Engineer: The target is a bacterial DUF2188 domain-containing protein: MENSSKIHYKGWEIVPLAVPTTDGKWSASCDIERATAEGLEVFEGSTMQFVRDDEDGAIAAACEEAVRQIDNIIANPLVRLA

The starting design is an antibody Fv: VH: QVQLQESGPGLVKPSETLSLTCTVSGFSISNKRWHWVRQAPGKGLEWLGVIDSGGTATYNTPFTSRLTISVDTSKNQFSLKLSSVTAADTAVYYCARMVLLAFDHWGQGTLVTVSS VL: EIVLTQSPDFQSVTPKEKVTITCRASQSVLLLLHWYQQKPDQSPKLLIKHATTLESGIPSRFSGSGSGTDFTLTINSLEAEDAATYYCQQGLQRPYTFGQGTKLEIK

The predicted pose of the binder on its target:
Amino acid sequence: MENSSKIHYKGWEIVPLAVPTTDGKWSASCDIERATAEGLEVFEGSTMQFVRDDEDGAIAAACEEAVRQIDNIIANPLVRLA
Amino acid sequence: QVQLQESGPGLVKPSETLSLTCTVSGFSISNKRWHWVRQAPGKGLEWLGVIDSGGTATYNTPFTSRLTISVDTSKNQFSLKLSSVTAADTAVYYCARMVLLAFDHWGQGTLVTVSS
Amino acid sequence: EIVLTQSPDFQSVTPKEKVTITCRASQSVLLLLHWYQQKPDQSPKLLIKHATTLESGIPSRFSGSGSGTDFTLTINSLEAEDAATYYCQQGLQRPYTFGQGTKLEIK
Repeated sequence: MENSSKIHYKGWEIVPLAVPTTDGKWSASCDIERATAEGLEVFEGSTMQFVRDDEDGAIAAACEEAVRQIDNIIANPLVRLA
Repeated sequence: QVQLQESGPGLVKPSETLSLTCTVSGFSISNKRWHWVRQAPGKGLEWLGVIDSGGTATYNTPFTSRLTISVDTSKNQFSLKLSSVTAADTAVYYCARMVLLAFDHWGQGTLVTVSS
Repeated sequence: EIVLTQSPDFQSVTPKEKVTITCRASQSVLLLLHWYQQKPDQSPKLLIKHATTLESGIPSRFSGSGSGTDFTLTINSLEAEDAATYYCQQGLQRPYTFGQGTKLEIK
């Protein structure tokens, strides 16, 4: 059940949220999370919103940004500690 | 438990309109994306189009002039009409639900044959 | 549109062996690549979503890997019931597209 609402990528969970806008479009964003033994780690680096004509398109755009953020974290682990 | 079931005529004459209905049970149609996909005999899968919760449909490019997808939320159904059919439109037609960009549920499929 | 090319088109395999099927996308689809199993006269069944996530109820002998343009479906110990055609599908952008299929037969 929970797996159907999250997308797993390289040890992170991508958590999409999409909401309709008043003009008939969709706005989506993704949080990225990583569960550890001590709790949930949530990266707050970006809250970019992606507006598209359809919900799935908005989610796909937000997922692309989430993938970029995760790849950057993995390539540069010291950055997130700053 | 979500279930999808296609219904409609299995034989359609060339130049006429192919018409199918997908009945959804176990889930409200108004909260997800609902798709049509077809498979010609012995061939692969071809995405035809989608209808969203607002009633807006998007079609694969070859079908934009011939394909209409519609929804009837009171009957929990969505439908496909494909006009001006030819033998190339002979296929098994599937309805499917998309969740997080994957097709997690499919109807059983219905063969539509276009023949004189 | 994004073209998905599967390899091989056909494979005859012995039970208990490891089977690997590949899917290559003409451009990056990120992790939005999914695998389906279709047995004769049946509808497709989702096996793997988002490149690596096993769908509920699918046996653990199935696994998926890859991201970007190159993806692999693996069956670690083939069972006779796994004889089917396998398809990859990209969910990144419309029109959604499928690979041409890989048919597995039991030797």

How does it sit?

Analyst: Every structure and outcome here is computed, and none is backed by experiment. H: and L: mark the heavy and light chains, target residues have no prefix, and numbering is sequential along each chain.

In CDR-H1, H:R33 forms salt bridges with E55 and D56, while L:R94 in CDR-L3 pairs with D54. CDR-H3 sets H:L100 against S5 and H:L101 against helical D56 and A60. In CDR-L1, L:L30 meets helical E64 and V67, and L:L31 covers strand residues I7 and Y9. L:H50 in CDR-L2 also rests on I7.

Engineer: L:L32 grazes A60, L:T53 grazes H8, and L:R94 pairs with D54. Tell me whether L:L32T/L:T53R/L:R94Y affects binding.

Analyst: It seems to: predicted binding weakens sharply, and no reliable pose emerges. Losing the salt bridge may contribute, but the substitutions cannot be separated.

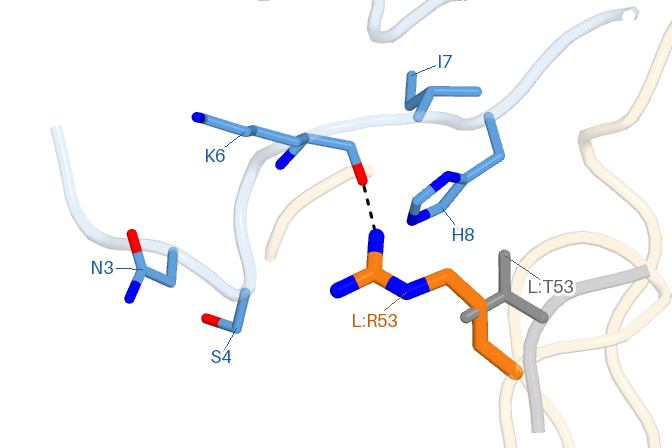
L:T53R near target K6, I7 and H8, with the old side chain gray, the new one orange and target residues blue. Dashes in these pictures mark polar contacts in a single prediction; the text goes by what most predictions agree on, which may be fewer bonds.

Engineer: H:L101 lies against D56 and A60, L:H50 against I7, and L:Y96 brushes D56. Does H:L101N/L:H50Q/L:Y96K undermine what the starting design does well?

Analyst: Yes, severely, in the prediction. The binder has no dependable placement. Putting polar asparagine against the methyl group of A60 is one possible cause.

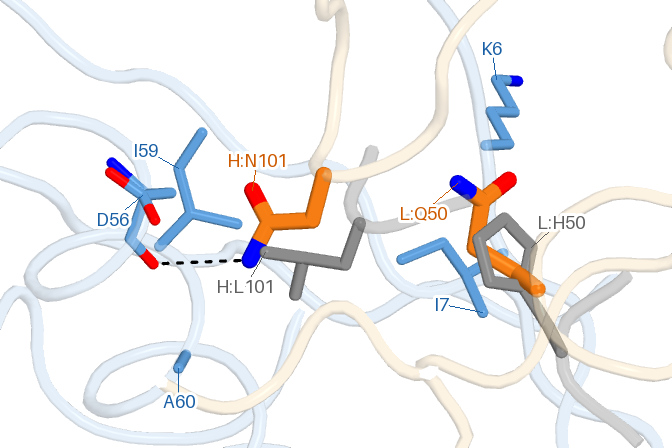
H:L101N and L:H50Q with target I7, D56 and A60.

Engineer: Rate H:L101H alone, at that same contact with D56 and A60: helps, hurts, or neutral?

Analyst: It hurts predicted binding badly, leaving no trustworthy pose. A flat, polar ring probably cannot fit the helix as branched, nonpolar leucine does.

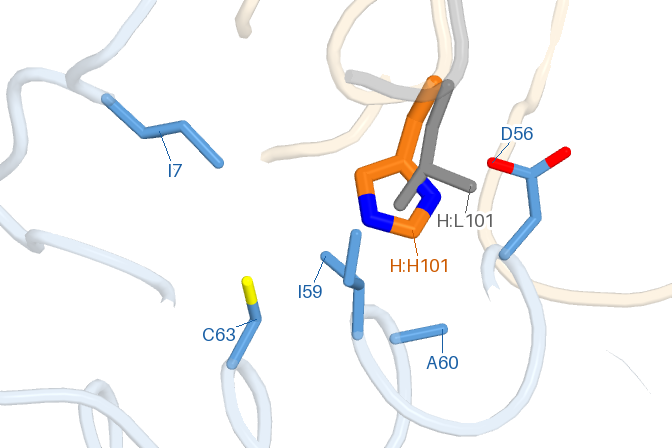
H:L101H laid onto the earlier design's pose, near target D56, I59 and A60.

Engineer: L:H50 rests on I7. Indicate whether L:H50F raises, lowers, or preserves binding.

Analyst: It lowers predicted binding greatly. Phenylalanine still meets I7, while H:L100 gains P16, H:L101 gains I59 and L:L31 gains V67. These contacts don't explain the loss, and they show that touching more of the target need not help.

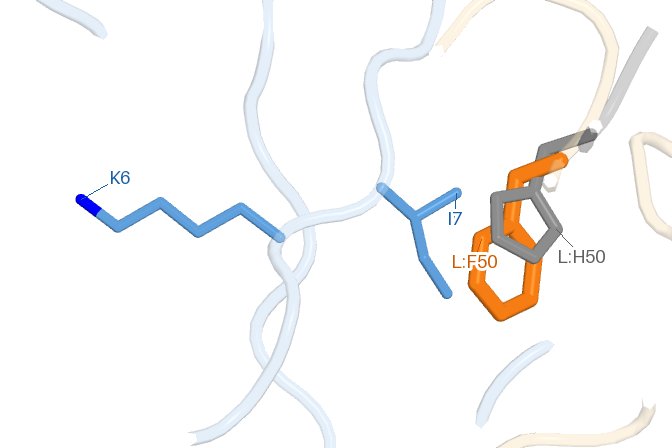
L:H50F beside target K6 and I7.

Engineer: L:L30 sits against E64 and V67. Does L:L30V help or hurt?

Analyst: It helps predicted binding, and this design becomes the current lead. Valine keeps the same partners. Its shorter, less flexible side chain may settle against the helix more easily, though the contacts alone don't show why.

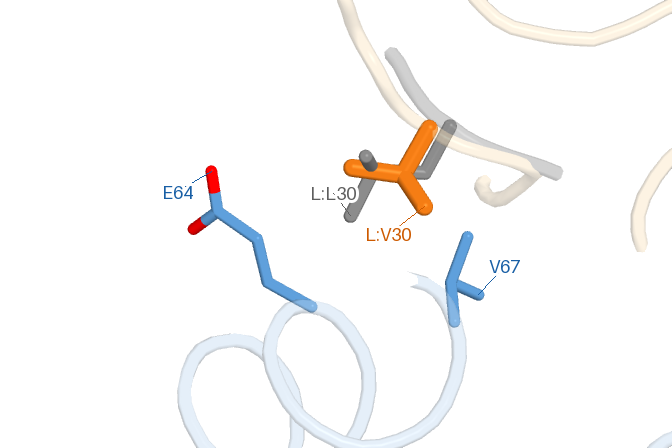
L:L30V beside target E64 and V67.

Engineer: In this lead, L:L32 rests on A60, L:L92 skims A60 and E64, and L:R94 pairs with D54. Tell me whether adding L:L32I/L:L92Q/L:R94Y affects binding.

Analyst: It seems to: modelled binding weakens. Isoleucine leaves A60 and only brushes I7, glutamine still skims A60 and E64, and tyrosine lies against D54 with a hydrogen bond. That neutral bond may be a poor replacement for a charge pair, and the lost A60 packing could also matter.

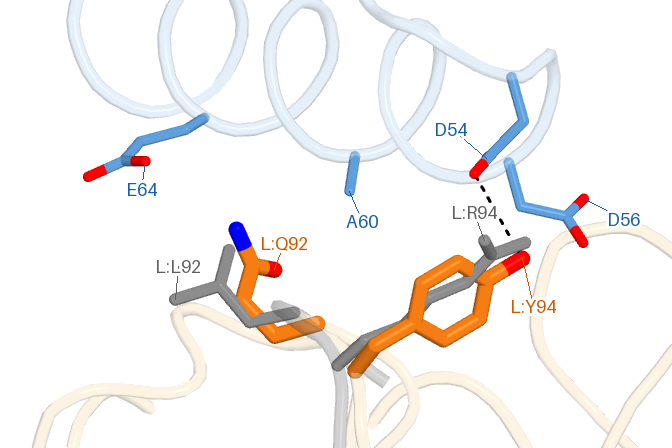
L:R94Y and L:L92Q with target D54, A60 and E64.

Engineer: Does L:H50W, replacing the histidine on I7, undermine the current lead?

Analyst: Yes, predicted binding falls steeply. Tryptophan reaches I7 and C63, but the binder shifts, losing the packing of L:L31 against I7 and L:R94 against D54. The bulky ring seems to be accommodated at the expense of other contacts.

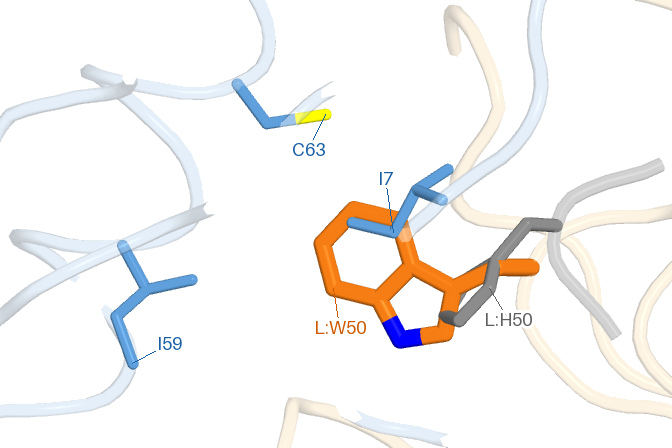
L:H50W with target I7, I59 and C63.

Engineer: H:R33 lies along E55 and D56 and forms salt bridges with them. Rate H:R33K: helps, hurts, or neutral?

Analyst: Neutral, as predicted, so the lead keeps arginine. Lysine retains only the E55 salt bridge, suggesting that a positive charge is enough without arginine's broader contact.

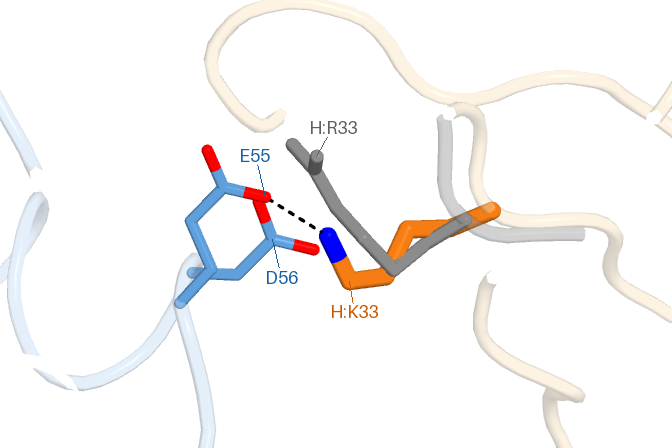
H:R33K beside target E55 and D56.

Engineer: H:L101 nestles against D56 and A60. Indicate whether H:L101Y raises, lowers, or preserves binding.

Analyst: It lowers expected binding drastically, and the placement becomes uncertain. As with histidine, a rigid ring appears ill suited to this spot on the helix.

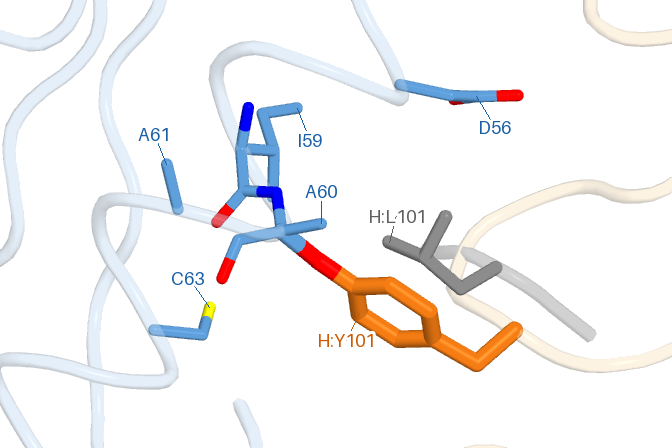
H:L101Y with target D56, I59 and A60.

Engineer: H:R33 pairs with E55 and D56, H:L100 now meets S4 and S5, and L:V30 meets E64 and V67. Does H:R33I/H:L100E/L:V30M help or hurt?

Analyst: It hurts heavily in the prediction, with no credible pose. Removing a positive charge and adding a negative one probably suits this acidic surface poorly, although no single substitution can be blamed.

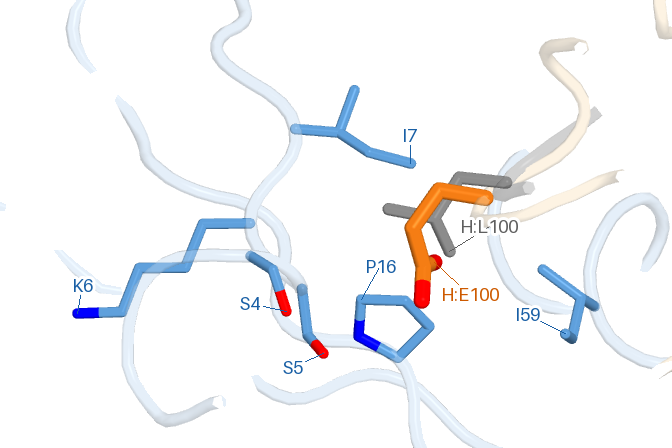
H:L100E near target S4, S5 and K6.

Engineer: H:V99 and framework residue L:K49 each graze S4, and L:R94 pairs with D54. Tell me whether H:V99N/L:K49H/L:R94K affects binding.

Analyst: It seems to: computed binding weakens. Asparagine finds no lasting partner, and histidine only brushes N3, S4 and K6. Lysine keeps the D54 salt bridge without arginine's packing. Meanwhile H:R33 trades E55 for D54, and H:L100 gains P16. The arrangement of the charge pairs may matter as well as their presence.

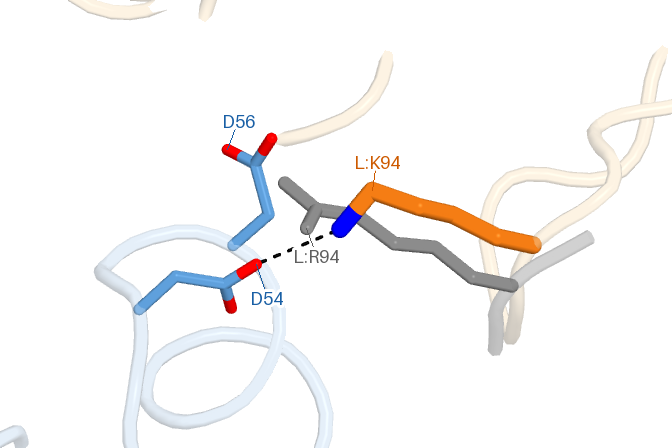
L:R94K beside target D54 and D56.

Engineer: L:Y96 makes only glancing contact with D56. Does L:Y96L undermine the current lead?

Analyst: Yes, by a wide predicted margin. Leucine has no stable target contact, and L:R94 gains a salt bridge with D56. That doesn't explain the drop. Tyrosine might instead support the neighbouring binder loops.

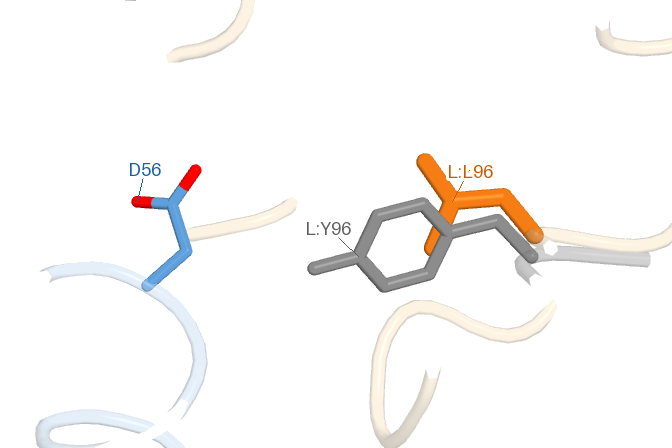
L:Y96L near target D56.

Engineer: H:V99 grazes S4, H:L100 covers S4 and S5, and L:R94 pairs with D54. Rate H:V99D/H:L100Q/L:R94H: helps, hurts, or neutral?

Analyst: It hurts modelled binding. Aspartate hydrogen-bonds to S5, while glutamine bonds to the S5 backbone and lies against S5, I7 and P16. Histidine touches D54 without a salt bridge. The new bonds may not repay that loss and the cost of taking polar groups out of water.

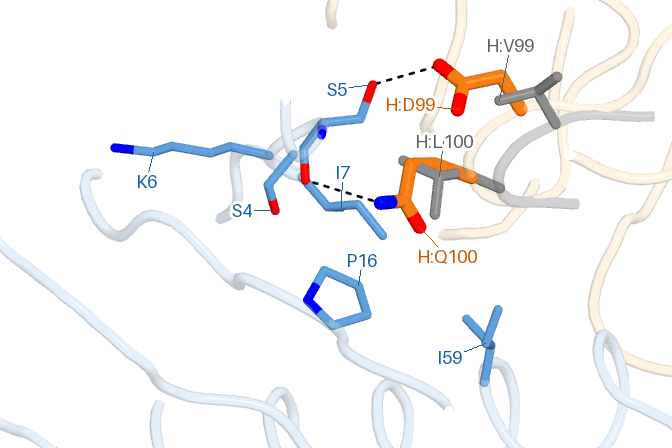
H:L100Q and H:V99D with target S4, S5, I7 and P16.

Engineer: L:T53 just reaches H8. Indicate whether L:T53S raises, lowers, or preserves binding.

Analyst: It preserves predicted binding, and the lead is unchanged. Serine touches H8 just as lightly, so threonine's methyl group looks dispensable.

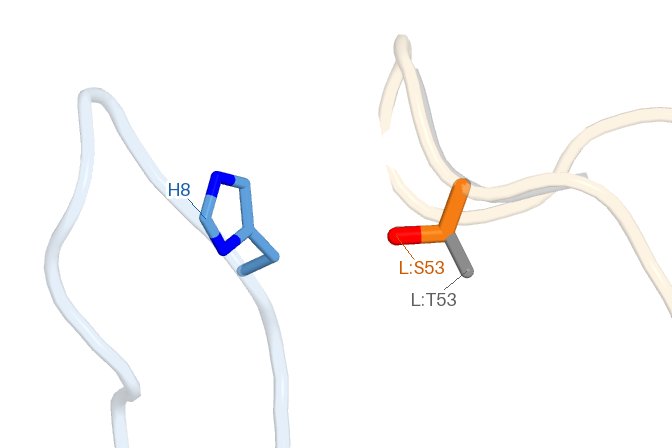
L:T53S beside target H8.

Engineer: H:L100 covers S4 and S5, L:L31 covers I7 and Y9, and L:G91 skims A60. Does H:L100W/L:L31W/L:G91V help or hurt?

Analyst: It hurts predicted binding severely, and no convincing pose remains. Every substitution adds bulk, so crowding is plausible, though its location is unclear.

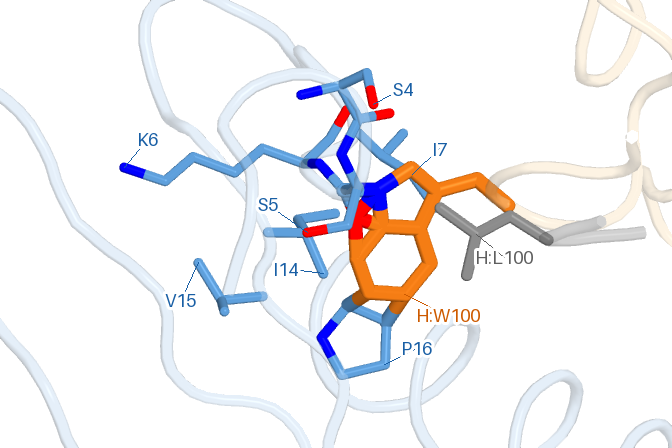
H:L100W near target S4, S5, I7 and P16.

Engineer: H:L101 meets D56 and A60, L:L32 also meets A60, and L:T53 brushes H8. Tell me whether H:L101I/L:L32E/L:T53A affects binding.

Analyst: It seems to: expected binding weakens greatly, with no settled placement. Glutamate may bury a charge near A60, and isoleucine branches closer to the backbone than leucine. Either could disturb the fit.

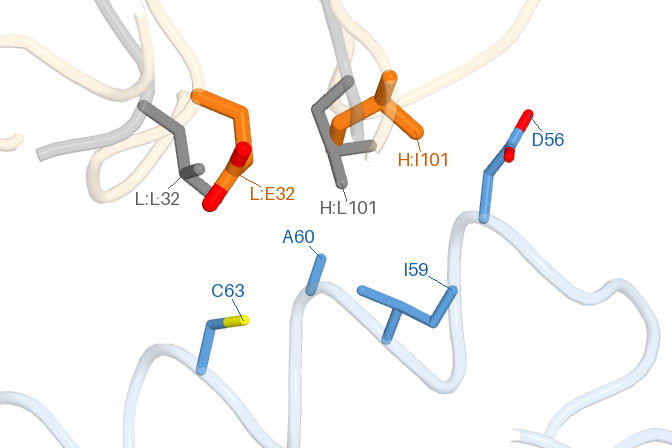
H:L101I and L:L32E with target D56, A60 and C63.

Engineer: H:R33 pairs with E55 and D56, L:L31 covers I7 and Y9, and L:L92 skims A60 and E64. Does H:R33K/L:L31P/L:L92F undermine the current lead?

Analyst: No, it builds on it: predicted binding improves, making this the new lead. Lysine keeps the E55 salt bridge. Proline gives up I7 but lies against Y9, C63 and V67, phenylalanine presses onto A60 and E64, and L:L32 gains C63. Since H:R33K alone is neutral, the gain probably comes from the light chain covering the helix better, though proline's share cannot be separated from phenylalanine's.

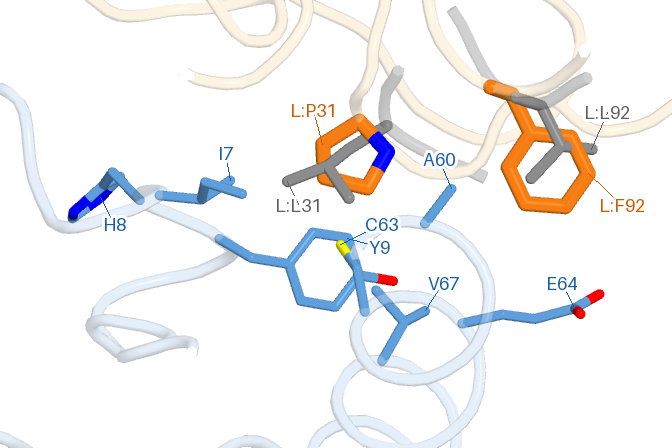
L:L31P and L:L92F with target Y9, A60, C63, E64 and V67.

Engineer: Which design is best overall?

Analyst: The one carrying H:R33K/L:L30V/L:L31P/L:L92F, which has a confidently modelled interface and is predicted to bind far better than the start: VH: QVQLQESGPGLVKPSETLSLTCTVSGFSISNKKWHWVRQAPGKGLEWLGVIDSGGTATYNTPFTSRLTISVDTSKNQFSLKLSSVTAADTAVYYCARMVLLAFDHWGQGTLVTVSS VL: EIVLTQSPDFQSVTPKEKVTITCRASQSVVPLLHWYQQKPDQSPKLLIKHATTLESGIPSRFSGSGSGTDFTLTINSLEAEDAATYYCQQGFQRPYTFGQGTKLEIK

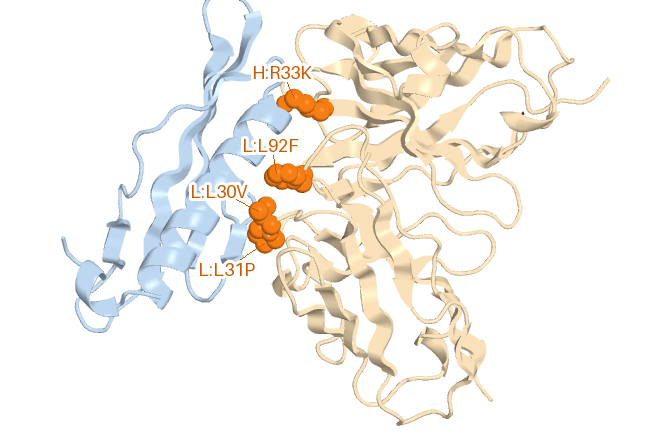
The final complex, with the target pale blue, the binder pale orange and side chains that differ from the start as orange spheres.

Engineer: What does this target want from a binder?

Analyst: The predictions favor closely fitted nonpolar side chains along the helix from A60 to V67: compact L:V30 and L:P31, with L:L32 and aromatic L:F92. They favor leucine at H:101, against D56 and A60, and histidine at L:50, against I7. Positive charges suit the acidic patch, with lysine or arginine at H:33 for E55 and arginine at L:94 for D54. H:L100 covers the loop around S5, although the evidence for it, L:L32 and L:R94 comes only from combined substitutions.

The predictions disfavor histidine or tyrosine at H:101, larger aromatics at L:50, and leucine in place of L:Y96, despite that tyrosine's light contact. Combinations that remove positive charge facing the acidic patch, add acidic side chains or add bulk at several positions also fare poorly.